# Reshaping a nanobody against a Salipiger repeat protein

The binder covers a patch of strands, loops and a short helix on a TIGR01451-family repeat protein from Salipiger aestuarii, shown here as what may be a single domain.

Target: MPTKHDIPDYRHGETLQLSVTLSNDGGPVTSGTVVFRAGQRGQAALVELPLTHAGSGLWTLDANASALAPLTSGAVFGYEIWETASARVFLTGELRVNRSLSVPT

Starting nanobody: QVQLQESGGGLVQAGGSLRLSCAASGSLSSYYSHGWYRQAPGKLRELVAAIFSSGSTNYADSVKGRFTISRDNAKNTVYLQMNSLKAEDTAVYYCNAISYSSKKSDAYWGQGTQVTVSS

Numbering runs sequentially along each chain, without an antibody scheme. All complexes are modelled, so every binding outcome is a prediction. Each step alters the best design so far, and swaps always name binder residues.

## Step 1: F52A, A107K

Problem: F52 in CDR2 rests on target E48, while A107 in CDR3 touches target S66 and A67. What follows shrinking one and enlarging the other?

Solution: The modelled interface deteriorates sharply, with no reliable pose. Lysine may crowd the target helix.

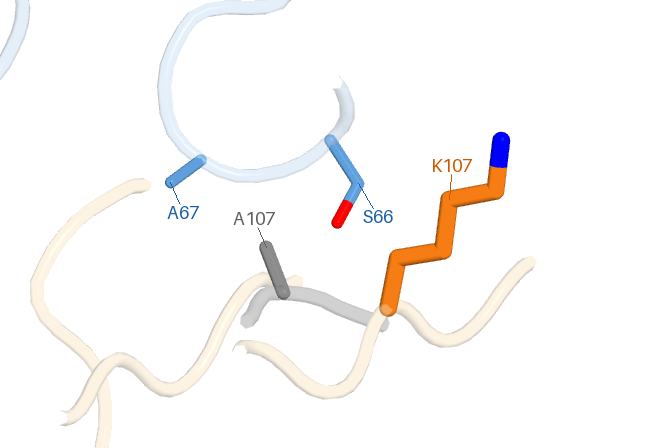
A107K beside target S66 and A67, with the old side chain gray, the new orange and the target blue. These views use one predicted model apiece and draw its polar contacts as dashes; only those that persist from model to model count as bonds in the text.

## Step 2: Y100L, K104E, A107I

Problem: In CDR3, Y100 touches target P50 and T52, K104 salt-bridges target D62, and A107 meets the helix. How do these swaps fare?

Solution: No convincing pose emerges, and the modelled interface deteriorates greatly. Glutamate could repel D62, though no swap is isolated.

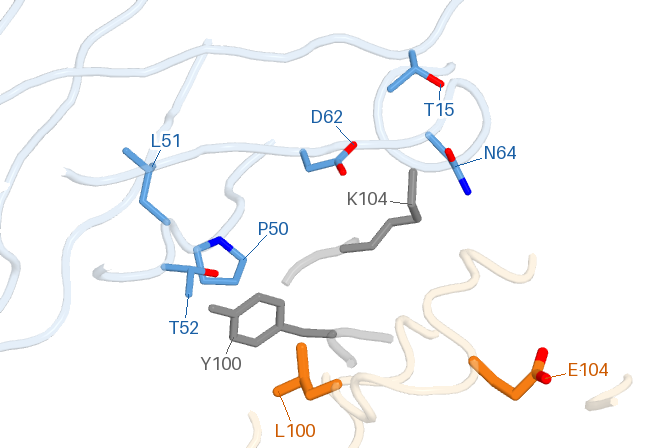
Y100L and K104E overlaid on the earlier pose, near target P50, T52 and D62.

## Step 3: Y32I, S105A

Problem: Y32 in CDR1 leans on target P50; S105 in CDR3 pairs its backbone with target D62 and N64. Do aliphatic replacements suit them?

Solution: The modelled interface deteriorates severely. Those contacts survive, but the pose shifts, and framework Y37 loses target L46 and P70. Why it shifts is unclear.

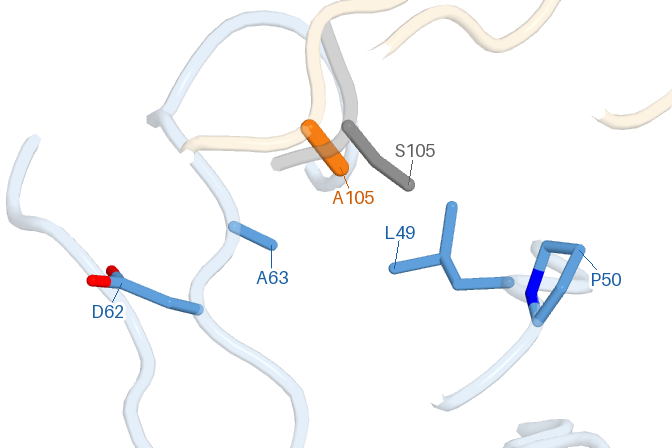
S105A near target D62 and A63.

## Step 4: Y32R, A107L

Problem: What happens with arginine against target P50 and leucine against target S66 and A67?

Solution: The modelled interface deteriorates sharply, leaving the pose uncertain. Bulk at 107 is again a suspect.

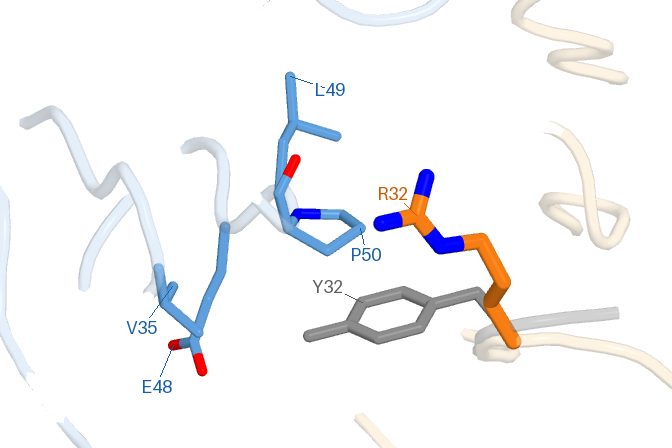
Y32R overlaid on the earlier pose, near target E48 and P50.

## Step 5: Y59H, I98L, S105P

Problem: Y59 in CDR2 grazes target A44, I98 in CDR3 presses on target L49, and S105 pairs backbones with the target. What do these swaps bring?

Solution: A large deterioration of the modelled interface, without a dependable pose. Proline lacks a backbone NH and probably disrupts the pairing.

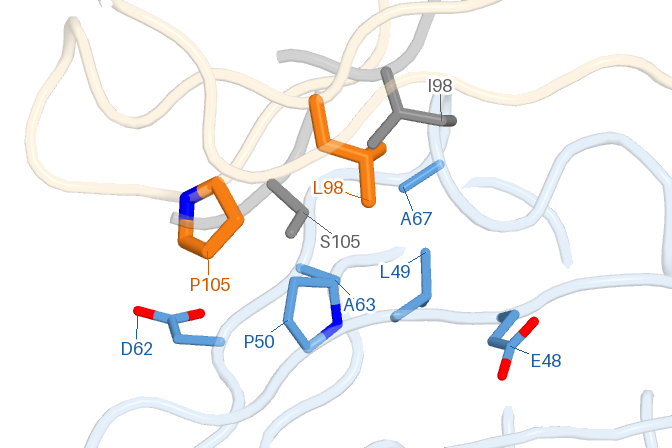
S105P and I98L near target L49, D62 and A63.

## Step 6: F52Y, S105D

Problem: F52 lies on target E48, and S105 beside target D62. How do a hydroxyl and an acid fit?

Solution: The modelled interface deteriorates badly, with no trustworthy pose. Aspartate may be unwelcome near D62.

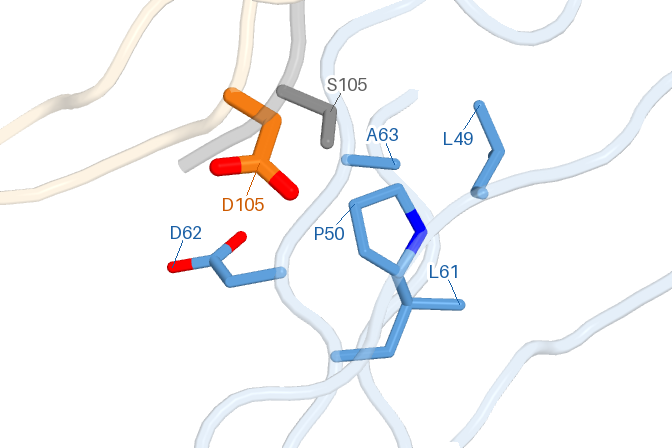
S105D near target D62 and A63.

## Step 7: F52R, N58R

Problem: In CDR2, F52 rests on target E48 and N58 only brushes it. What do two arginines do?

Solution: The modelled interface clearly improves. Both form salt bridges with E48, and charge complementarity is the likely reason. Both swaps are carried forward.

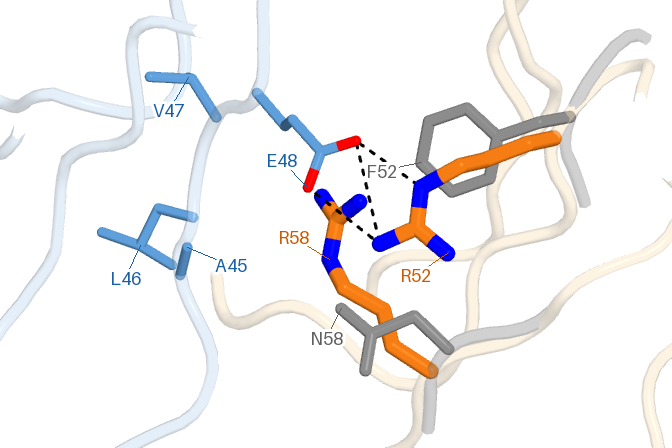
N58R and F52R around target E48.

## Step 8: Y32L, D106L

Problem: Y32 now also hydrogen-bonds to target E48, and D106 in CDR3 to target N64 and S66. Can leucines substitute?

Solution: The modelled interface deteriorates steeply. The leucines touch target P50 and N64, but those hydrogen bonds vanish, which plausibly contributes.

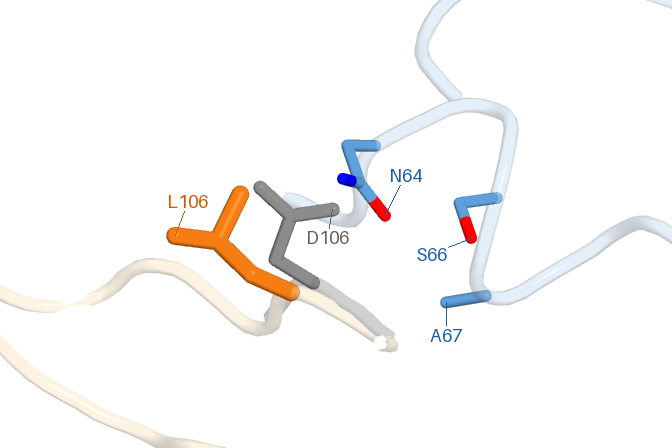
D106L beside target N64 and S66.

## Step 9: Y32F, Y100A, A107G

Problem: The tyrosines share target P50 and hydrogen-bond to target E48 and T52; A107 meets the helix. What does trimming all three do?

Solution: The pose becomes uncertain as the modelled interface deteriorates greatly. Too little may remain around P50.

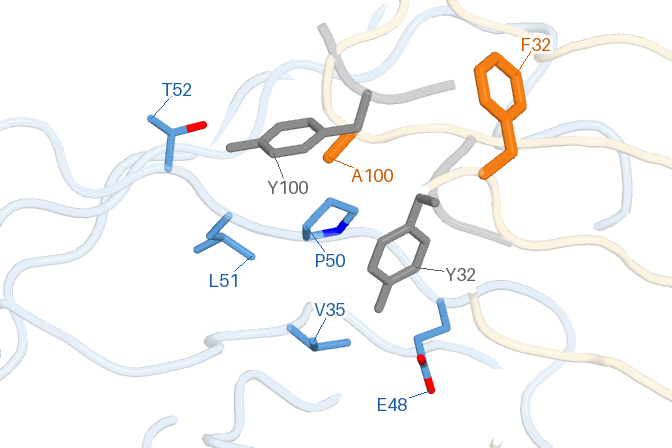
Y100A and Y32F overlaid on the earlier pose, near target E48, P50 and T52.

## Step 10: Y32F, R58G

Problem: Y32 and R58 both make polar contacts with target E48. What if those groups go?

Solution: The modelled interface deteriorates sharply. F32 covers target T33, V35 and P50, but G58 makes no lasting contact. The missing salt bridge is the likelier cost.

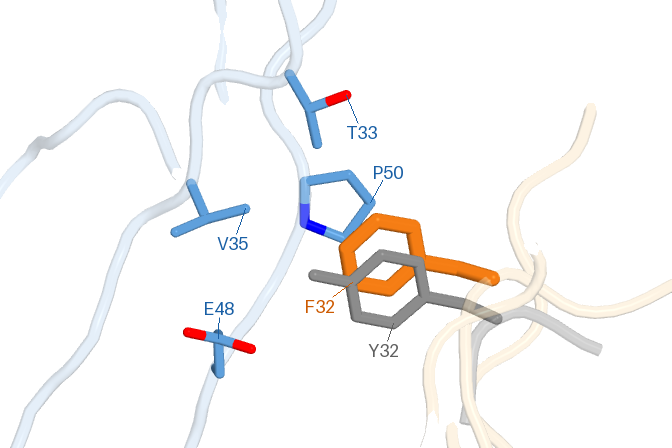
Y32F near target T33, V35 and P50.

## Step 11: Y32L, R58K, Y59E

Problem: Y32 and R58 hold target E48, while Y59 skims target A44. How do leucine, lysine and glutamate compare?

Solution: The modelled interface plainly deteriorates. K58 keeps the bridge, but L32 loses E48, E59 has no steady partner, and I98 leaves target L49. Keeping the charge seems insufficient.

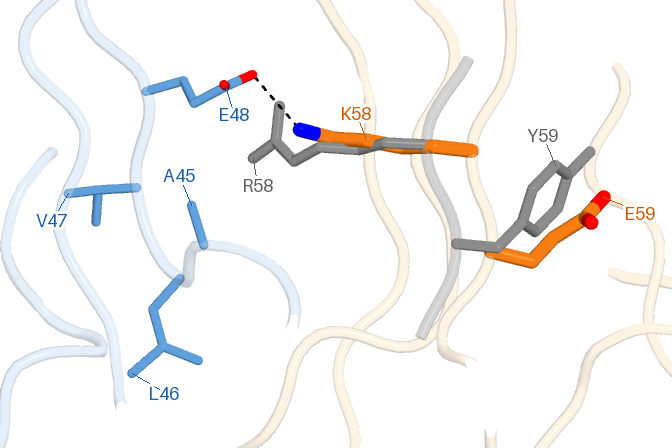
R58K and Y59E near target A45 and E48.

## Step 12: Y32W, K104L, S105F

Problem: Y32 touches target E48 and P50; K104 and S105 engage target D62 and N64. What does more hydrophobic surface offer?

Solution: The modelled interface deteriorates severely. F105 reaches target L49, P50 and L61, but Y100 loses P50 and L104 cannot salt-bridge D62. The added bulk may displace useful contacts.

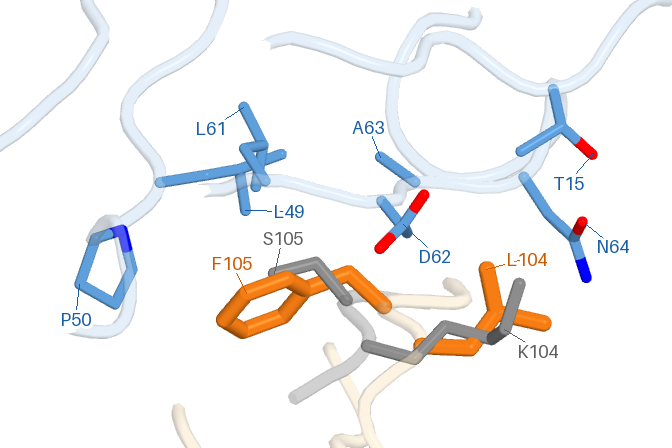
S105F and K104L near target L49, L61 and D62.

## Step 13: Y32L, I98V, Y100L

Problem: Y32, I98 and Y100 line target E48 through T52. Will smaller side chains serve?

Solution: A clear deterioration of the modelled interface follows. L32 and V98 touch target L49, but L100 barely reaches P50 and loses T52, suggesting a looser fit.

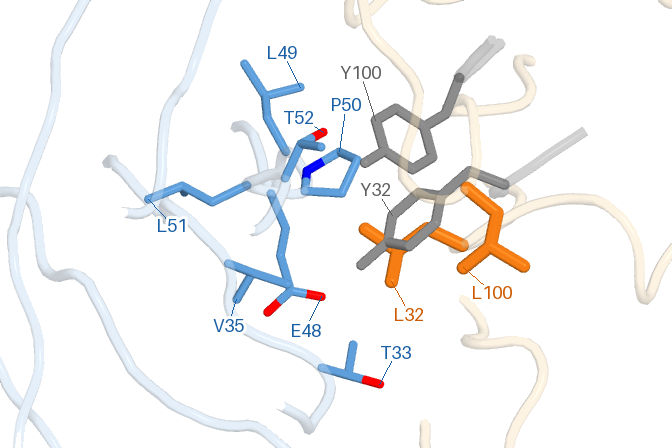
Y32L and Y100L near target L49, P50 and T52.

## Step 14: Y59V, A107G

Problem: Y59 grazes target A44, and A107 bonds through its backbone to target S66. What does shrinking both change?

Solution: The modelled interface holds about level, and neither swap is kept. G107 bonds to target N64 and I98 gains target A67, while S105 loses its pairing with N64. Gains and losses may cancel.

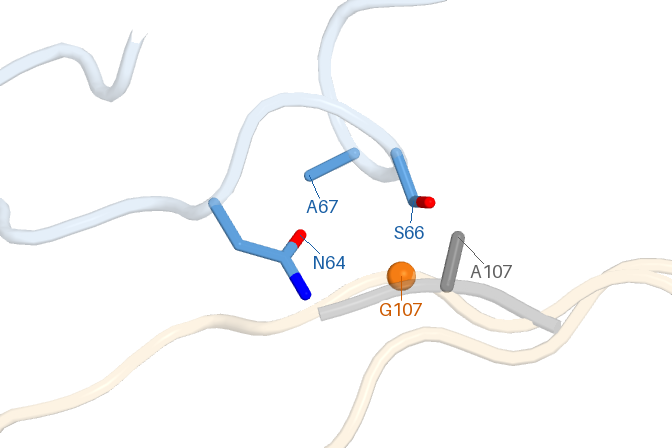
A107G near target N64, S66 and A67.

## Step 15: S105R, D106N

Problem: S105 and D106 both hydrogen-bond to target N64. How does a more positive loop fare?

Solution: The modelled interface deteriorates greatly, with no credible pose. Arginine may be too large for this closely paired segment.

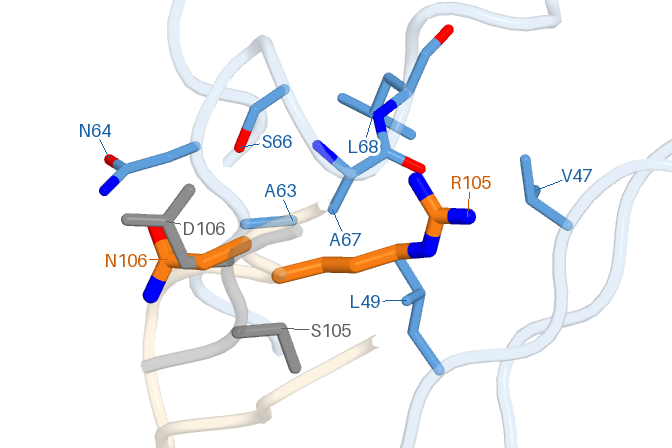
S105R and D106N overlaid on the earlier pose, near target A63, N64 and S66.

## Step 16: Y100D, K103G

Problem: Y100 touches target P50 and T52, and K103 in CDR3 leans on T52. What if both are shortened?

Solution: The modelled interface is essentially unchanged, and neither swap is kept. D100 still touches P50, while G103 only grazes T52 and D62, so firm contact with T52 appears dispensable.

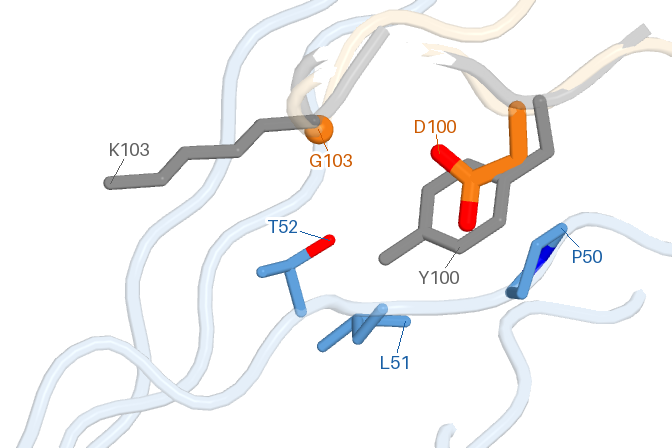
Y100D and K103G near target P50 and T52.

## Step 17: Y32F, K103G, A107G

Problem: Y32 touches target E48 and P50, K103 target T52, and A107 the helix. How does this combination fare?

Solution: The modelled interface clearly improves. F32 spreads over target V35, E48, L49 and P50, G107 bonds to target N64 and S66, and Y100 gains the backbone of target L51. The glycines may let CDR3 settle, though no swap earns sole credit. All three are carried forward.

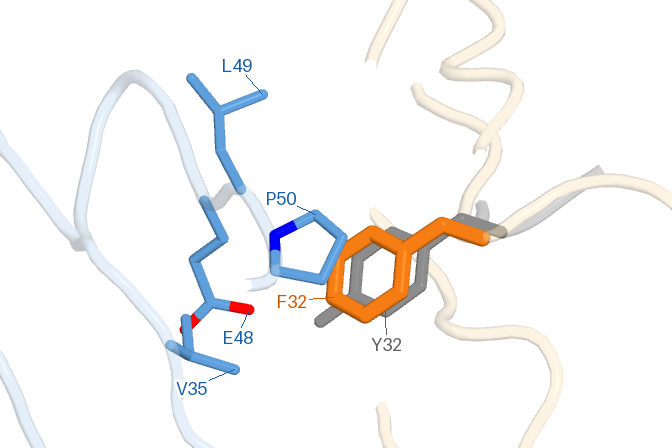
Y32F against target V35, E48, L49 and P50.

## Step 18: Y100R, K104H, S105D

Problem: Y100 spans target P50 to T52, while K104 and S105 meet target D62. What does rearranging the charges do?

Solution: The modelled interface deteriorates sharply, without a reliable pose. Aspartate near D62 is once more a possible cause.

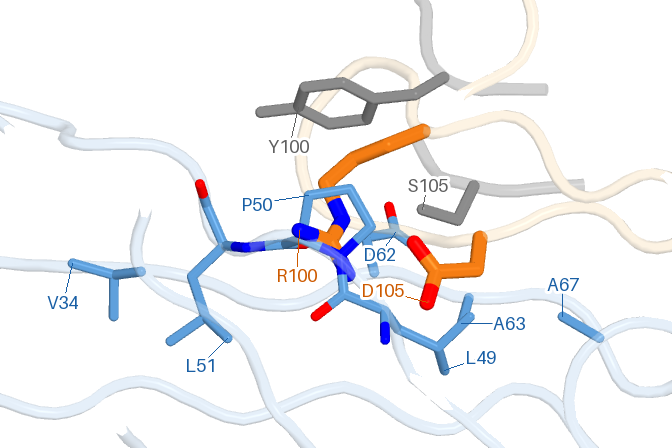
S105D and Y100R overlaid on the earlier pose, near target P50 and D62.

## What this target wants

The best design comes from step 17 and carries Y32F, F52R, N58R, K103G and A107G. Its modelled interface is confidently placed and greatly improved over the start.

Final nanobody: QVQLQESGGGLVQAGGSLRLSCAASGSLSSYFSHGWYRQAPGKLRELVAAIRSSGSTRYADSVKGRFTISRDNAKNTVYLQMNSLKAEDTAVYYCNAISYSSGKSDGYWGQGTQVTVSS

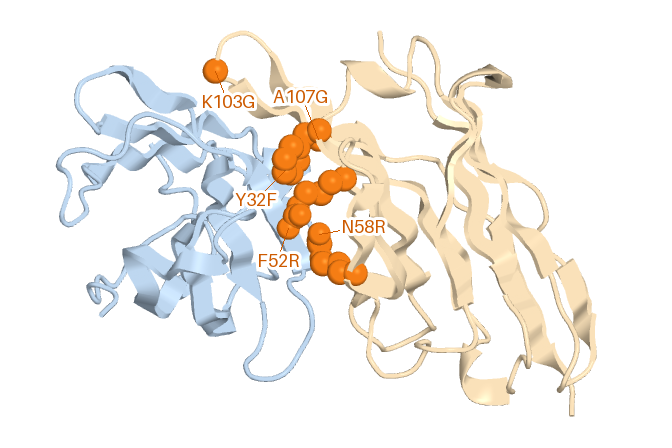
The final complex, target pale blue and binder pale orange, with changed side chains as orange spheres.

The predictions favor arginines at binder positions 52 and 58 around target E48, with F32, I98 and Y100 covering the nonpolar patch at target L49 and P50. Aspartate is tolerated at 100 alongside G103. They also favor keeping K104, S105 and D106 along target D62 to N64, and glycines at 103 and 107 in combination with F32. Framework Y37, L44 and W109, never varied, support the interface around target L46 and S66 to T72.

They disfavor bulk at binder position 107, aliphatic residues at 32, losing the charge at 58 and every tested replacement at 104 to 106. Since swaps always come in groups, each warning is an inference.